Interviewer: The target is the bacterial oligopeptide transport ATP-binding protein OppD: MLTIGEQLCEPPIRHLGATPKAAWHQAIQLLSEVGLARGDSLMTRYPHQLSGGMLQRVMIAMALSCRPKLLIADEPTTALDVTVQAQILRLLRDRARASQMAMMLITHDLGVIAQMAEQVVVMYAGRIVEQGATALVLRHPQHPYTRG

The starting minibinder is: DDDEERFAAIINLPEGVTIKERLEGNKLIVEFSPNEDEKEEEEIDLDDDESKIVFDGEMLIPLLRSR

Where do they meet?

Designer: Binder residues Arg6 to Asn12 form a strand that hydrogen-bonds, backbone to backbone, with target strands around Leu105 and Val121. Other binder segments cover the target's Lys69 to Glu75 and nearby helices. However believable, these structures and binding effects are predictions, not measurements.

Interviewer: What about tyrosine in place of both Phe7 and Glu42 in the binder?

Designer: Phe7 lies among target His108, Leu110, Ile113, Val120 and Val122; Glu42 touches target Ile72. This mutant is expected to help and becomes the baseline. Tyr7 keeps those neighbors, while Tyr42 meets target Leu70. Either mutation could be responsible.

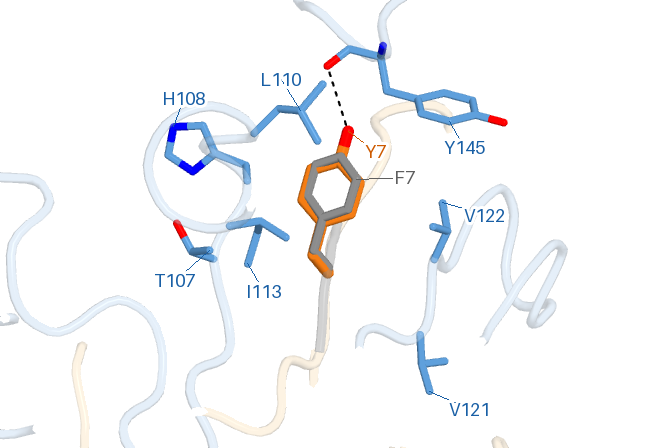
Tyrosine in place of Phe7 near target Leu110 and Ile113, with the old side chain gray, the new orange and the target blue. Dashes in these pictures mark polar contacts in a single prediction; the description keeps to bonds found in a majority of the models.

Interviewer: Isoleucine in place of binder Met59, and tyrosine in place of Leu63?

Designer: Met59 has no lasting partner; Leu63 touches target Gln7. No difference is expected, so the baseline stays. Ile59 also finds no partner, and Tyr63 only grazes Gln7.

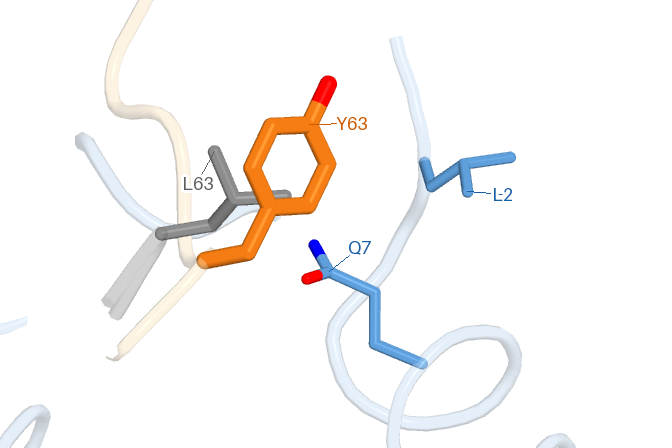
Tyrosine in place of Leu63, near target Leu2 and Gln7.

Interviewer: Tyrosine in place of Glu38, with phenylalanine in place of Arg65?

Designer: Glu38 forms a salt bridge with target Lys69; Arg65 brushes target Leu55. Predicted binding holds level. Phe65 rests against target Leu55, Gln56 and Met59, perhaps offsetting the lost bridge.

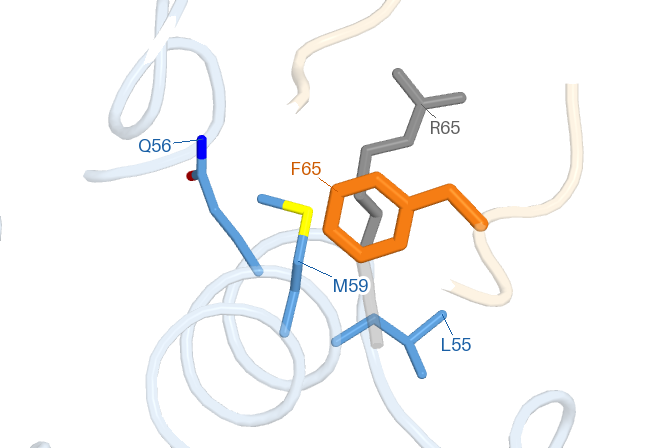
Phenylalanine in place of Arg65, near target Leu55, Gln56 and Met59, with the old binder overlaid on the new pose.

Interviewer: Leucine in place of Ile11, and proline in place of Asn12?

Designer: Ile11's target neighbors include Met103, Leu105 and Met116; Asn12 hydrogen-bonds to the target backbone at Ala96, Met101 and Met103. The pair is expected to be neutral. Leu11 keeps most contacts. Pro12 loses those bonds but touches target Glu118, and new packing along the strand may compensate.

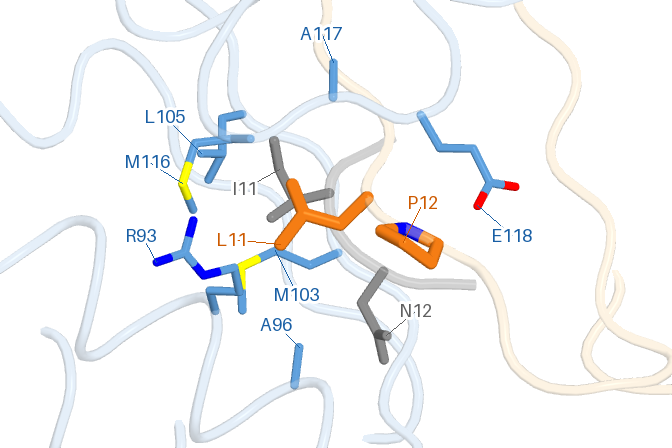
Leucine in place of Ile11 and proline in place of Asn12, near target Met103 and Glu118.

Interviewer: Tyrosine in place of Phe32, plus phenylalanine in place of Leu64?

Designer: Phe32 meets target Lys69 and Leu70; Leu64 meets target Pro47, Leu55 and Val58. Little change is expected. The larger side chains retain only Leu70 and Leu55, respectively.

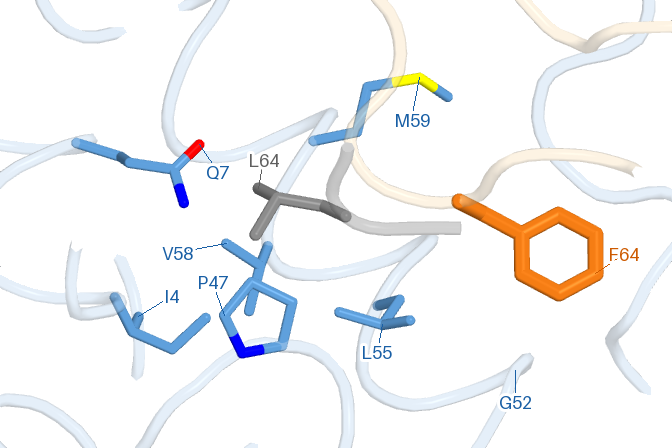
Phenylalanine in place of Leu64, near target Pro47, Leu55 and Val58.

Interviewer: Isoleucine in place of Leu60, and alanine in place of Pro62?

Designer: Leu60 touches target Met62 and Ala63; Pro62 has no consistent contact. Together the mutations are expected to help, and both join the baseline. The binder repositions: Ile60 lies against target Ile72, Ala62 grazes it, and binder Arg65 forms a salt bridge with target Asp74. Removing a strand proline may free the backbone, though neither mutation is isolated.

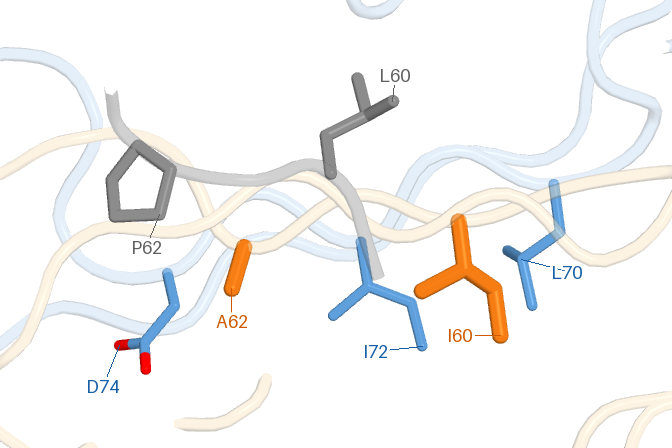
Isoleucine in place of Leu60 and alanine in place of Pro62, near target Ile72, with the old binder overlaid on the new pose.

Interviewer: Phenylalanine in place of Ile10, with aspartate in place of Glu38?

Designer: Ile10 sits against target Met104 and Gln119; Glu38 still pairs with Lys69. The prediction stays about the same. Phe10 adds target Val121, while the shorter Asp38 loses the bridge, possibly an even trade.

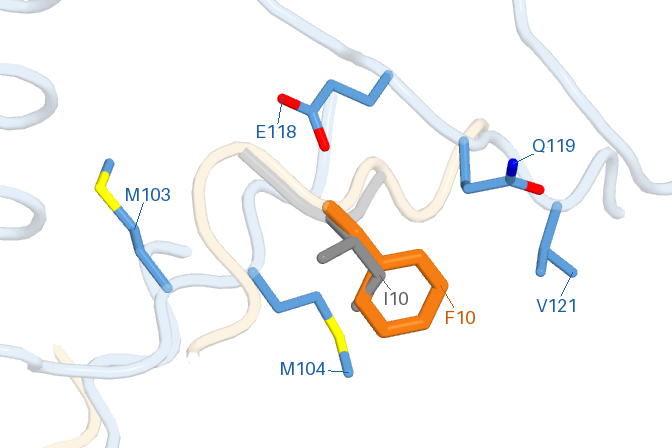
Phenylalanine in place of Ile10, near target Met104, Gln119 and Val121.

Interviewer: And valine in place of Ile10, with glutamate in place of Ile19?

Designer: Ile10 has those same partners; Ile19 skims target Leu70, Ala102 and Met104. This is expected neither to help nor to hurt. Val10 loses packing but keeps backbone bonds to target Glu118 and Gln119, suggesting side-chain size matters little here.

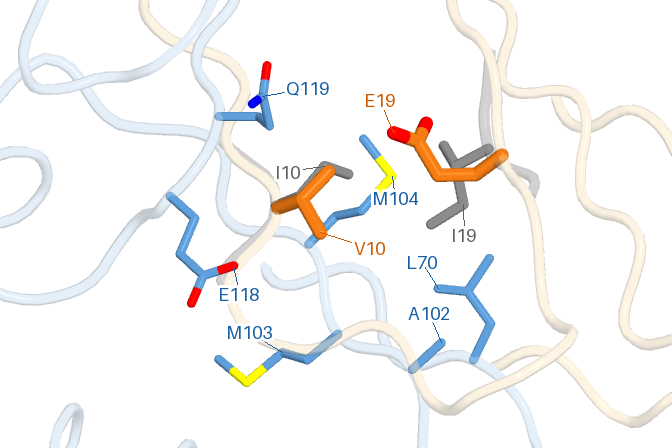
Valine in place of Ile10 and glutamate in place of Ile19, near target Met104 and Gln119.

Interviewer: Tyrosine in place of Phe55, and aspartate in place of binder Met59?

Designer: Phe55 contacts target Pro11, His15, Ala63 and Cys66; Met59 now brushes target Pro68 to Leu70. Expected binding is much the same. Tyr55 hydrogen-bonds to the backbone of target Met62 and Asp59 pairs with target Lys69, to no evident benefit.

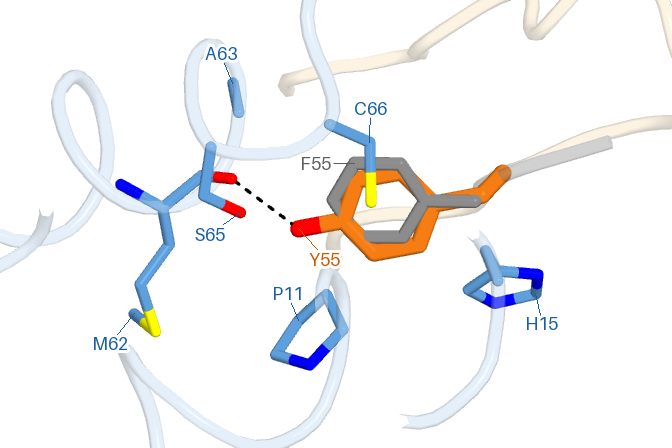
Tyrosine in place of Phe55, near target His15, Met62 and Cys66.

Interviewer: That same tyrosine, but with lysine in place of binder Met59?

Designer: From the same starting contacts, the prediction is again level. Tyr55 makes its hydrogen bond, and Lys59 meets target His15. Binder position 59 seems to accept either charge.

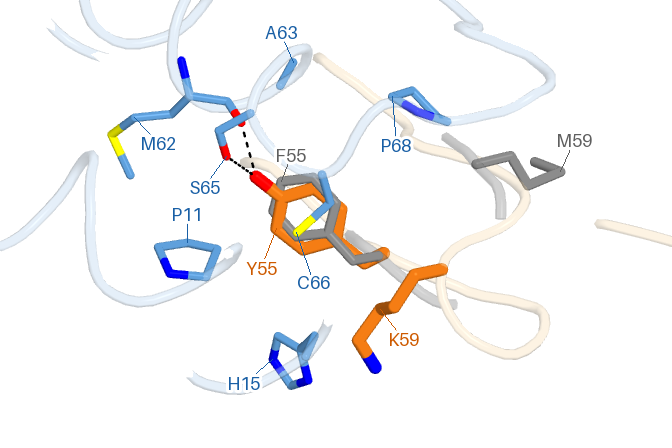
Tyrosine in place of Phe55 and lysine in place of binder Met59, near target His15 and Met62.

Interviewer: Glutamate in place of Arg6, and alanine in place of Arg67?

Designer: Arg6 forms salt bridges with target Asp74 and Glu75; Arg67 just reaches Glu75. No real effect is expected. Glu6 faces like charges, but keeps its backbone bond to target Met123 and gains packing there and on target Ile106, which may compensate.

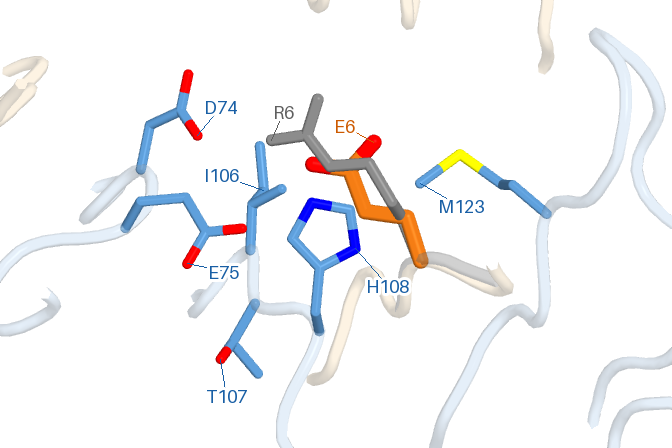
Glutamate in place of Arg6, near target Asp74, Glu75 and Met123.

Interviewer: Glutamate in place of Tyr7, with alanine in place of Leu28?

Designer: Tyr7 occupies the largely hydrophobic patch around target Leu110; Leu28 touches target Ile106. This mutant is expected to hurt. Glu7 loses target His108, Val120 and Val122, and Ala28 makes no lasting contact. Lost nonpolar packing at either position could explain it.

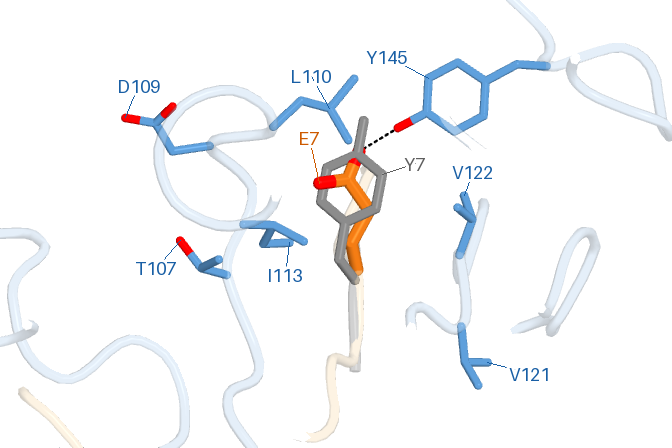
Glutamate in place of Tyr7, near target Leu110, Ile113 and Val122.

Interviewer: Tyrosine in place of Pro14, and arginine in place of Leu63?

Designer: Pro14 rests on target Gln100 to Ala102; Leu63 now meets target Ala73 and Pro76. The expectation is that these hurt. Tyr14 adds a hydrogen bond to Gln100's backbone, and Arg63 trades its nonpolar partners for a salt bridge with target Asp74. That trade may be costly, as may binder Asn12 losing its bond to target Met103.

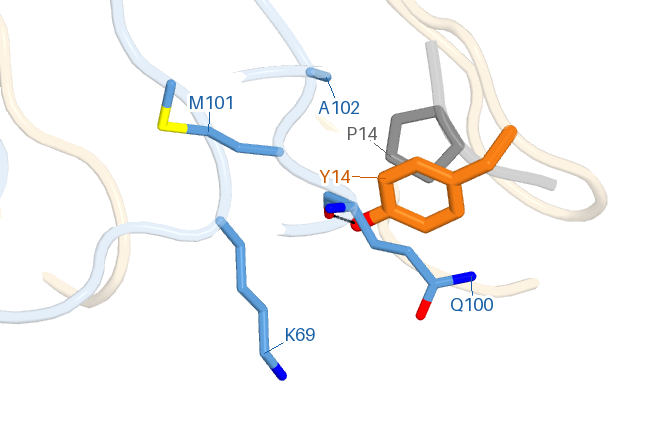
Tyrosine in place of Pro14, near target Gln100, Met101 and Ala102.

Interviewer: Leucine in place of both Ala9 and Phe32?

Designer: Ala9 makes a backbone bond to target Leu105; Phe32 touches target Lys69 and Leu70. The two leucines are expected to hurt. Leu32 exchanges Lys69 for target Ala102. Leu9 reaches target Leu110 and Val120 while binder Tyr7 loses target Ile113, suggesting crowding.

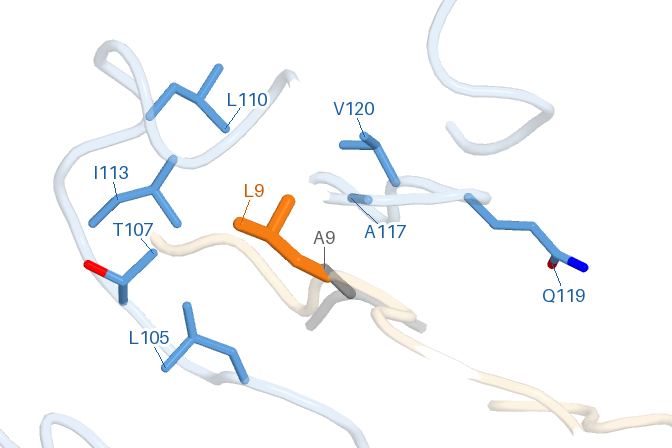
Leucine in place of Ala9, near target Leu105, Leu110 and Val120.

Interviewer: Histidine in place of Tyr7, plus aspartate in place of Arg65?

Designer: Tyr7 fills its hydrophobic patch; Arg65 lies against target Asp74 and Glu75. This combination is expected to hurt. His7 keeps the tyrosine's neighbors, but Asp65 loses contact and the binder shifts. Charge repulsion or the more polar ring could be responsible.

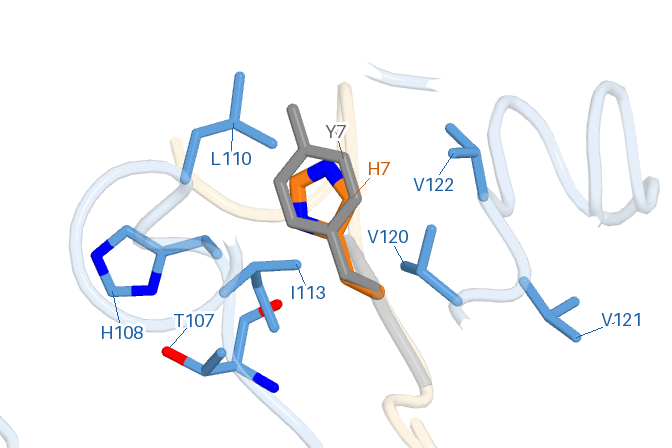
Histidine in place of Tyr7, near target Thr107, His108 and Leu110.

Interviewer: Isoleucine in place of Ala8, and lysine in place of Asn12?

Designer: Ala8 bonds to the target backbone at Val121, and Asn12 at Ala96, Met101 and Met103. These are expected to hurt greatly. Ile8 presses against target Met104, Val121 and Met123, while Lys12 keeps only the Met103 bond. Since proline was tolerated at 12, crowding at 8 seems likelier, though lysine may contribute.

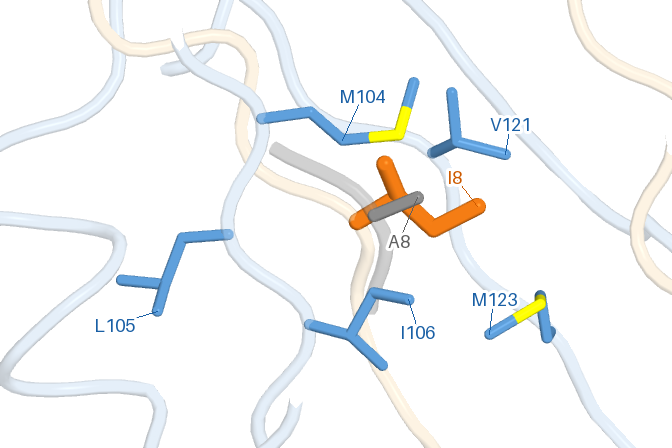
Isoleucine in place of Ala8, near target Met104, Val121 and Met123.

Interviewer: Which design comes out best?

Designer: The one carrying Tyr7, Tyr42, Ile60 and Ala62, with a confidently modelled interface and better predicted binding than the start: DDDEERYAAIINLPEGVTIKERLEGNKLIVEFSPNEDEKEEYEIDLDDDESKIVFDGEMIIALLRSR

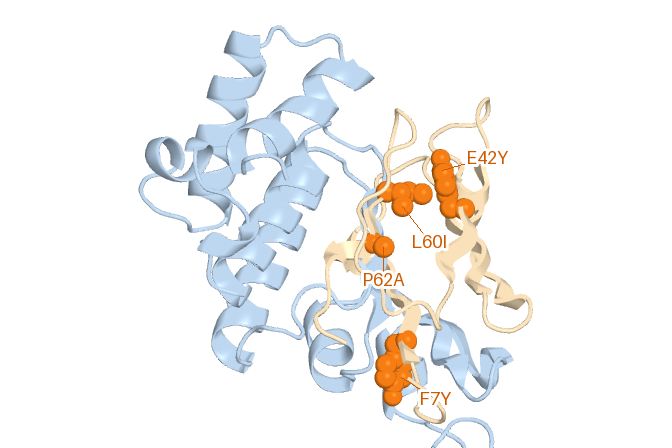
The final complex, with the target pale blue, the binder pale orange and the mutated side chains as orange spheres.

Interviewer: So what does this target want?

Designer: The predictions favor a backbone-paired strand at binder positions 6 to 12, with an aromatic such as tyrosine at 7, small residues at 8 and 9, and hydrophobic ones at 10 and 11. Around it, they favor nonpolar side chains at 28, 60 and 63, alanine at 62, and arginine at 65 facing the target's acidic pair. They disfavor bulk at 8 or 9 and acids at 7 or 65, and extra hydrogen bonds or salt bridges bring no reliable gain. Because the mutations come in pairs, each single-position preference remains an inference.